An arginine on a strand of the target, a cupin from Corynebacterium, marked this binding site. Around it lay a hydrophobic patch and loops bearing a lysine, aspartates and histidines.

The target sequence: MADWTYIDGLADAHPGIEKTNYEIPRTDIKQAKPEVDLRGVTDGARVIRLAFRDGDVMPDHHAAAPILIMGQTGTVDISVEGADAPVTVTPGTGLHIGAKITHSLTALESATVTLLVLD

The starting nanobody: QVQLVESGGGLVQAGGSLRLSCAASGFTFDYVFIHWYRQAPGKEREWVAAILLSTGTTHYADSVKGRFTISRDNAKNTVYLQMNSLKPEDTAVYYCNVFILGGGKLDNDYWGQGTQVTVSA

The predicted pose of the binder on its target:
Amino acid sequence: MADWTYIDGLADAHPGIEKTNYEIPRTDIKQAKPEVDLRGVTDGARVIRLAFRDGDVMPDHHAAAPILIMGQTGTVDISVEGADAPVTVTPGTGLHIGAKITHSLTALESATVTLLVLD
Amino acid sequence: QVQLVESGGGLVQAGGSLRLSCAASGFTFDYVFIHWYRQAPGKEREWVAAILLSTGTTHYADSVKGRFTISRDNAKNTVYLQMNSLKPEDTAVYYCNVFILGGGKLDNDYWGQGTQVTVSA
């Protein structure tokens, strides 16, 4: 068995729309949800790509385990239970959220983030 | 709420085949992954395969690629693990795991009780 795992595709855009050509009515509160894809299962983490079109929303939810959300492309606002304001995540930044803490994600543009579920 | 029932385990000779089933219900979410894990005696639980129910996209551990196939029957709410070319090293308890992403107030991991697979030489 290998002692390492290569993980790719973490910055891939939503498969239905090129980042630069994406158009969604921003006033439609029934915006489509992001595309979700499993990129790897490693010791201690499941690695998931979330790819948002401009204005896509992942509504309020929580995870049973702590999570780490890292920006890959574009801009996503993350609302976290108990926080006074959303946290903006961009490439090169990340947000750790404890187990069972409710949060939501809203894309401010076409964006991708890496979600690590920390088992 | 979420219900998981594994079946299809048993005793088989090396080189044989088995098909495991995971009947999974009690959820209506867009982002549901079904994983198979296995645990051999004296070893840690090992990930085997996964399928995303909405798209049918599959992933496999290197140790089973080319031998195992995960698939779904949405009408029956059932995921299958077709295991071919079985080796004694595949002997383990196999667990179905439902991973729900974005499920609101539901926890995102649900585990079955497991089904024993035994591969004899």

Every structure and outcome here was predicted, and none rests on a binding measurement. Numbering runs sequentially along each chain, not by an antibody scheme. Each design mutated the incumbent, the best nanobody so far, which stayed in place unless beaten.

The first design combined Y31G and H59Y. Tyr31 in CDR1 had rested on the target's Lys33, Val36 and Met58 and hydrogen-bonded to its Pro34 backbone; His59 in CDR2 had packed against target Leu38 and bonded to its backbone. The predicted standing hardly moved, and neither mutation was kept. Gly31 made no lasting contact, but Tyr59 stayed on Leu38 and bonded to target Asp37, while the binder's Asn97 reached target Arg46. Gains may have offset losses.

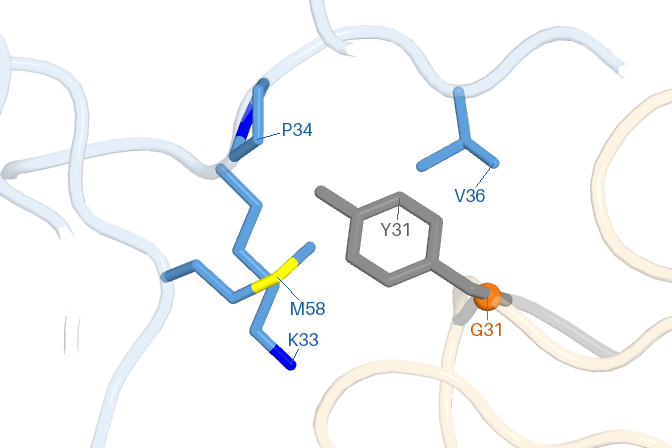
Y31G beside target Lys33, Pro34, Val36 and Met58, with old side chains gray, new ones orange and target residues blue. Only one of the repeated predictions is pictured each time, with dashes for its possible hydrogen bonds; the text goes by what most predictions agree on, which may be fewer bonds.

F99G and G102Q altered CDR3, where Phe99 lay against the target's Arg46 and Ile48 and Gly102 grazed its His61. The design underperformed badly in silico. No reliable pose emerged; stripping away the ring could have left a cavity, though the glutamine may share the blame.

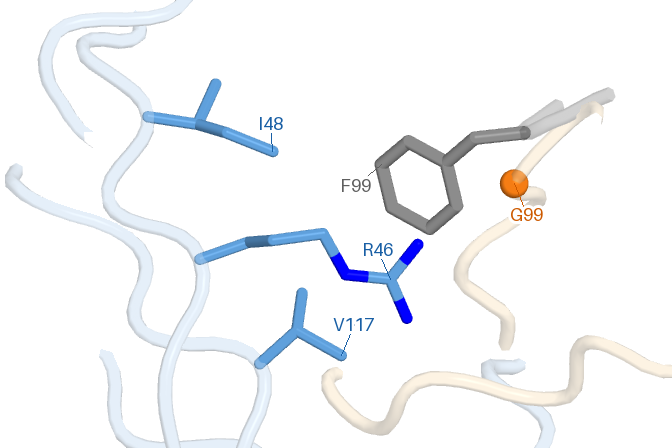
F99G overlaid on the incumbent's pose, with target Arg46, Ile48 and Val117.

D109Q replaced a CDR3 aspartate that formed a salt bridge with target Arg46 but sat near the like charge of target Asp119. This brought a predicted gain and a new incumbent. Gln109 hydrogen-bonded to both residues, and the binder's His35 and Tyr37 also bonded to Arg46. A neutral amide both donates and accepts hydrogen bonds, which probably suited these oppositely charged neighbors.

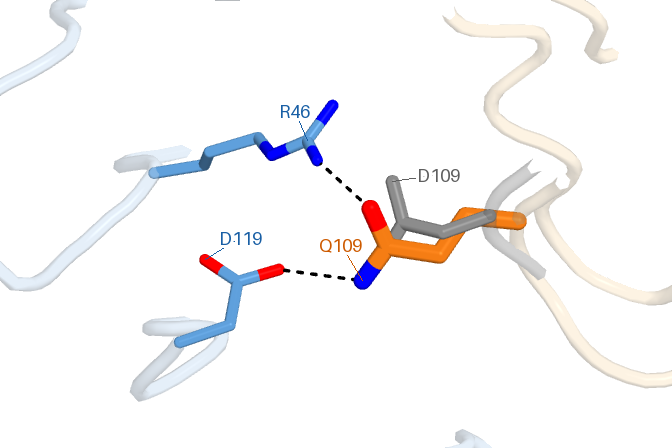
D109Q with target Arg46 and Asp119.

G103A and L106S changed CDR3 residues that only brushed the target's His61 and His62, respectively. The pair outperformed the incumbent in silico and was carried forward. Both contacts remained faint, but the binder's Gly104 backbone bonded to His62, and its Glu44 no longer lay close to target Asp43. The benefit may have been indirect, through loop shape, and cannot be assigned to either mutation.

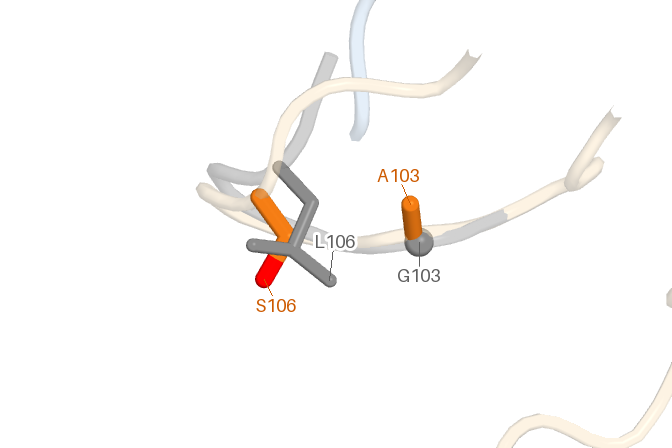
G103A and L106S, with no target residue near enough to draw.

In G104V with Q109N, the residues replaced were the glycine bonded to target His62 and the glutamine spanning target Arg46 and Asp119. A predicted loss followed. Val104 preserved the backbone bond, whereas Asn109 held only Arg46. The shorter amide probably could not reach both partners, although valine may also have strained the loop.

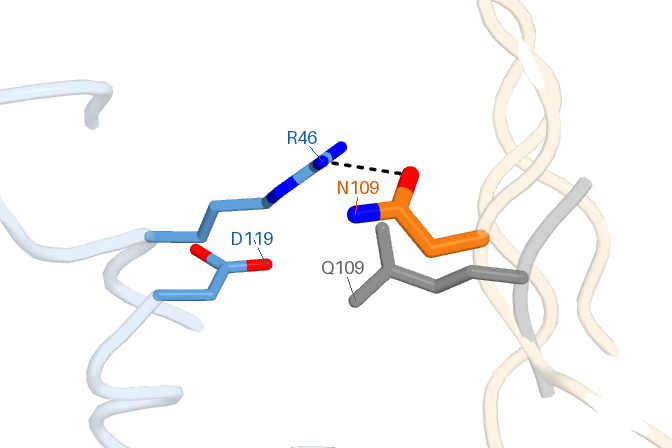
Q109N with target Arg46 and Asp119.

Y31M and F99L exchanged two aromatics for flexible or smaller hydrophobes. Tyr31 had covered the target's Lys33, Pro34, Val36 and Met58, and Phe99 its Arg46, Ile48 and Val117. The result was a predicted gain, and both entered the incumbent. Met31 retained just Lys33 and Val36, and Leu99 just Arg46, but the binder's Phe33 now packed against target Asp37 and its Leu52 against Val36. Together, the slimmer side chains perhaps let their neighbors settle closer.

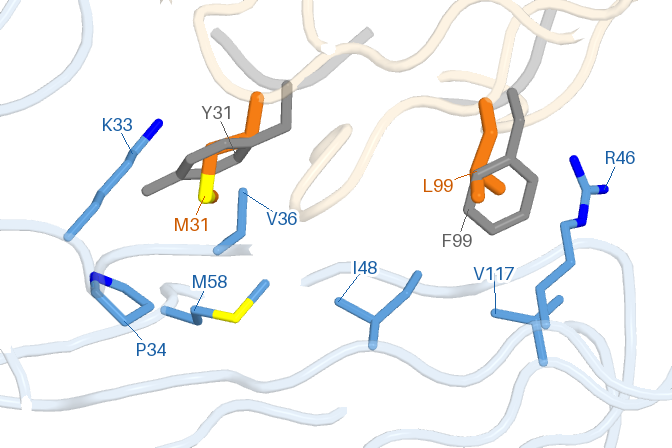
Y31M and F99L with target Lys33, Pro34, Val36, Arg46, Ile48, Met58 and Val117.

S54R changed a CDR2 serine with no persistent target contact, while L99P replaced the leucine against target Arg46. The predicted loss was large, and the complex could not be modelled with confidence. Proline removes a backbone hydrogen-bond donor and may have distorted the base of CDR3, but the arginine was never tested alone.

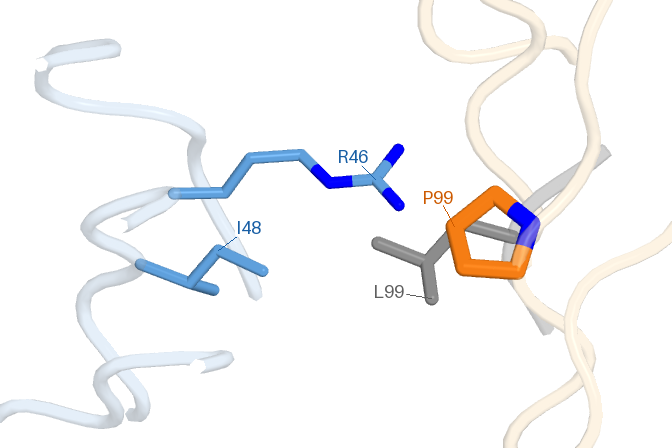
L99P overlaid on the incumbent's pose, with target Arg46 and Ile48.

L53I merely moved a side-chain branch in CDR2, at a residue with no stable hold on the target. It underperformed severely in silico, leaving the pose uncertain. The contacts do not explain this; branching next to the backbone might have disturbed the loop.

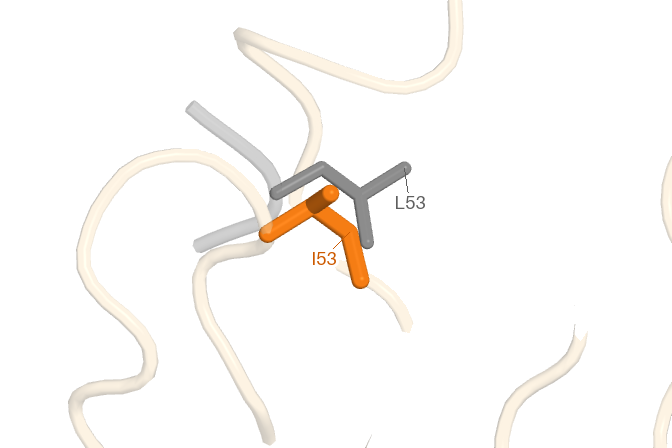
L53I, with no target residue near enough to draw.

N97R replaced the asparagine at the start of CDR3 that hydrogen-bonded to target Arg46. A large predicted loss resulted, with no dependable pose. A long cation facing another arginine would plausibly bring both crowding and repulsion.

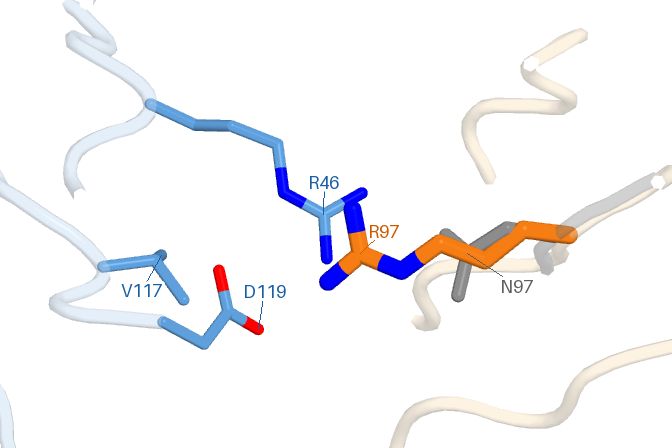
N97R overlaid on the incumbent's pose, with target Arg46, Val117 and Asp119.

D107L put a hydrophobe in place of a CDR3 aspartate that by then only skimmed target His62. In silico it fell far below the incumbent and found no convincing placement. So light a contact hardly accounts for that, although the aspartate had paired with target Lys100 in the starting design, and its polarity may have mattered.

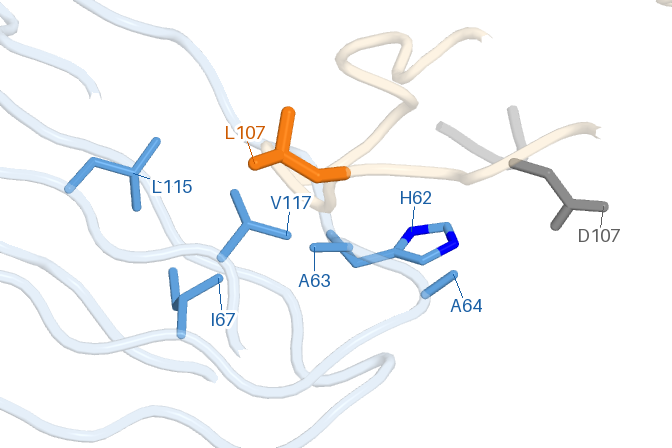
D107L overlaid on the incumbent's pose, with target His62, Ala63, Ala64, Ile67, Leu115 and Val117.

N97L swapped the amide bonded to target Arg46 for a nonpolar group of similar size. This design underperformed heavily in silico, and its pose was unresolved. Leucine cannot accept a hydrogen bond, suggesting that the position needed polarity as well as fit.

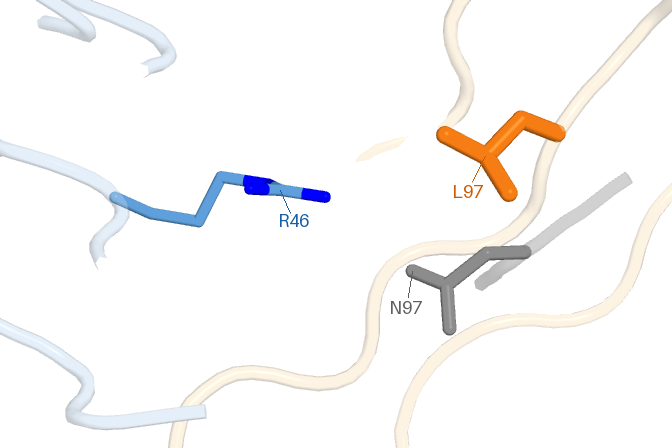
N97L with target Arg46.

F33I was paired with D107E. Phe33 in CDR1 had spread across the target's Val36, Asp37, Leu38 and Ile48, while Asp107 lightly touched its His62. The outcome was a predicted loss. Glu107 formed a salt bridge with target Lys100, but Ile33 reached only Leu38 and Ile48, and the binder's His35 lost its bond to target Arg46. Reduced coverage probably outweighed the new ion pair.

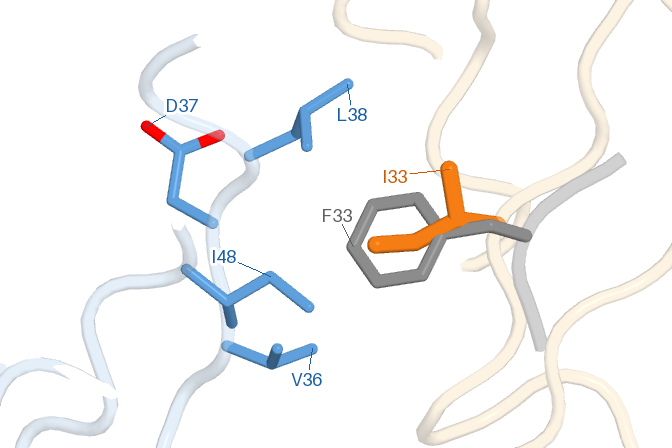
F33I with target Val36, Asp37, Leu38 and Ile48.

F33Y added a hydroxyl to that same ring, and G102H enlarged a glycine at the fringe of the target's Met58 and His61. The pair suffered a steep predicted loss, with no trustworthy pose. Either a buried hydroxyl or new bulk in the CDR3 turn could have been responsible.

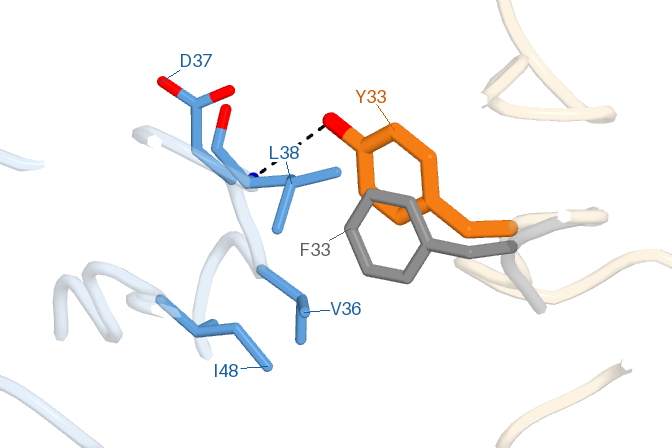
F33Y with target Val36, Asp37, Leu38 and Ile48.

D30S and T57A replaced the CDR1 aspartate salt-bridged to target Lys33 and a CDR2 threonine that glanced off target Asp37. The design markedly underperformed in silico. The pose shifted: Ser30 scarcely met Lys33, Ala57 had no regular partner, and the binder's Met31, Phe33 and Leu52 all shed contacts. The salt bridge may have anchored this edge.

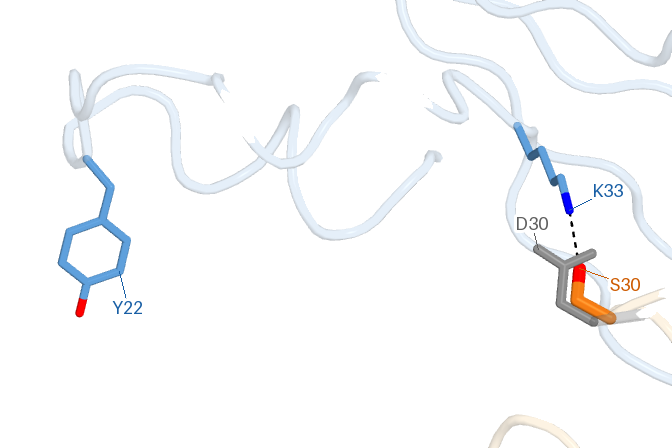
D30S with target Tyr22 and Lys33.

F33A removed the ring lying over the target's Val36, Asp37, Leu38 and Ile48, while S106L restored the original leucine beside its His62. The predicted loss was severe, and no pose was credible. A methyl group probably covered too little of the patch, though the reversion may have contributed.

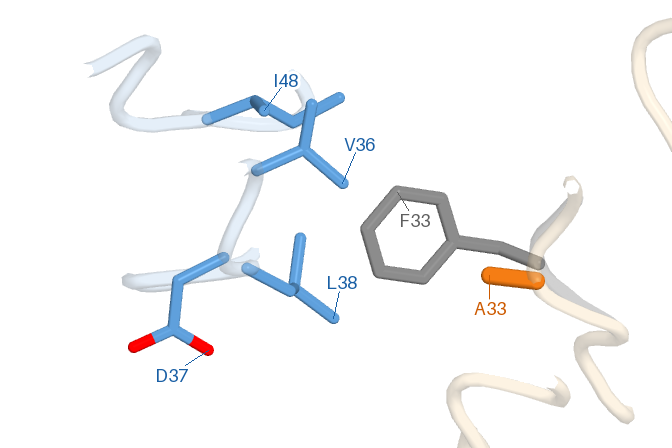
F33A overlaid on the incumbent's pose, with target Val36, Asp37, Leu38 and Ile48.

N97G and G104D changed the asparagine bonded to target Arg46 and a glycine now loosely bordering the target's Asp60, His61 and His62. They underperformed by a wide margin in silico. Gly97 lost hold of the target, and Asp104 just grazed Asp60. The missing bond and the approach of two acids were both plausible costs.

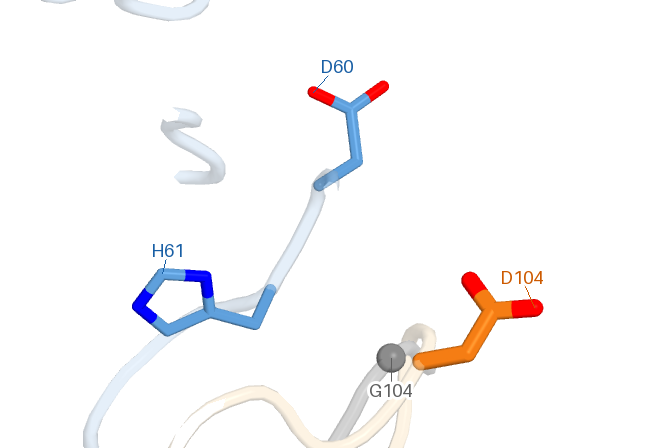
G104D with target Asp60 and His61.

D30L and G102K replaced the acid paired with target Lys33 and the glycine near the target's Met58 and His61. A large predicted loss came with an undetermined pose. Leucine cannot form the salt bridge, and position 102 may have had little tolerance for a side chain; the two effects could not be separated.

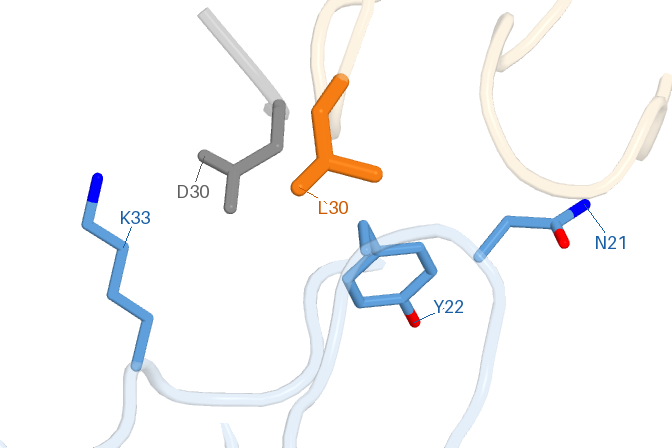
D30L overlaid on the incumbent's pose, with target Asn21, Tyr22 and Lys33.

M31V shortened the methionine against the target's Lys33 and Val36, and N97E put an acid in place of the amide bonded to its Arg46. This design greatly underperformed in silico. Val31 kept only Val36. Glu97 made a salt bridge with Arg46 but came close to target Asp119, and the binder's Gln109 lost its Arg46 bond. Like the original Asp109, the acid probably paid for attraction with repulsion.

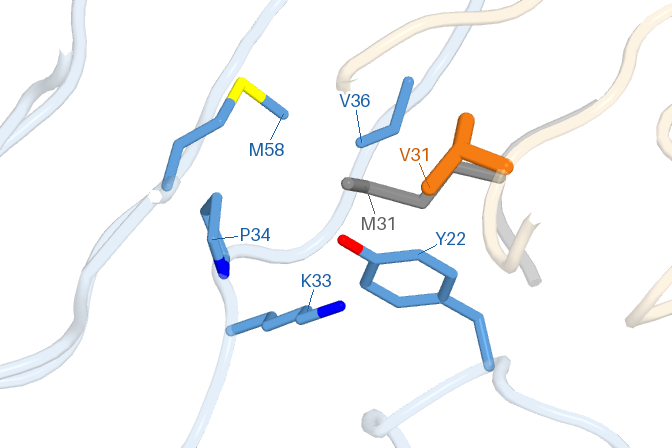
M31V with target Tyr22, Lys33, Pro34, Val36 and Met58.

L52F and K105Y introduced aromatics at the CDR2 leucine against target Val36 and a CDR3 lysine at the margin of target His62. The predicted loss was large. Both rings kept the old contacts, and CDR3 even gained some, while the binder's Phe33 left target Asp37. These changes offer little explanation for so large a drop.

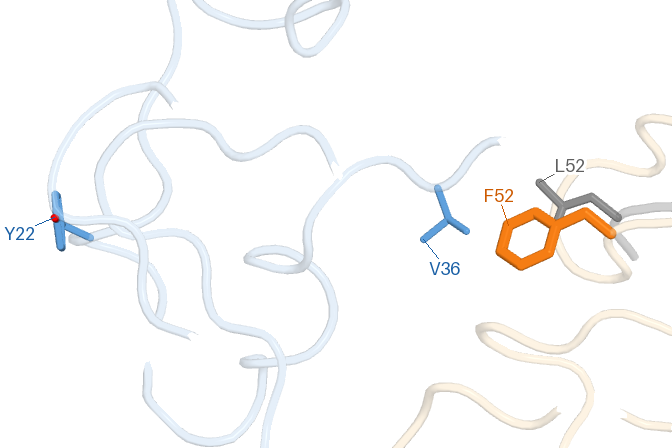
L52F with target Tyr22 and Val36.

The best design overall carried Y31M, F99L, G103A, L106S and D109Q. It far outperformed the starting nanobody in silico, with a confidently predicted interface.

Its sequence: QVQLVESGGGLVQAGGSLRLSCAASGFTFDMVFIHWYRQAPGKEREWVAAILLSTGTTHYADSVKGRFTISRDNAKNTVYLQMNSLKPEDTAVYYCNVLILGAGKSDNQYWGQGTQVTVSA

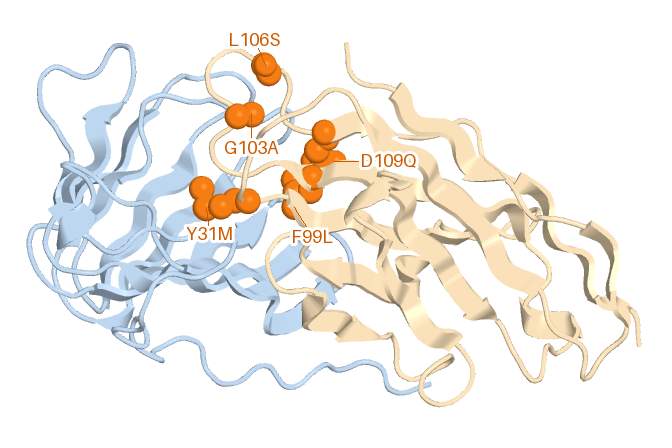
The final complex, with the target pale blue, the binder pale orange and mutated side chains as orange spheres.

The predictions favored surrounding the target's Arg46 with neutral hydrogen-bonding partners: the binder's His35, Tyr37, Asn97 and Gln109, the last long enough to reach target Asp119 too. They favored hydrophobic cover for the target's Val36, Leu38, Val41 and Ile48, supplied by the binder's Phe33, Met31, Trp47, Leu52 and Leu101, with Leu99 against Arg46. At the edges, the preferred design kept binder Asp30 opposite target Lys33 and binder Asn108 on the backbone of target Ala64.

They disfavored acids close to target Asp119, every tested replacement of binder Asn97, and the isolated L53I and D107L mutations, despite how little those two residues touched. Replacing the binder's Asp30, Phe33 or Gly102, or putting glycine or proline at its position 99, also looked unfavorable, though that evidence came only from paired mutations.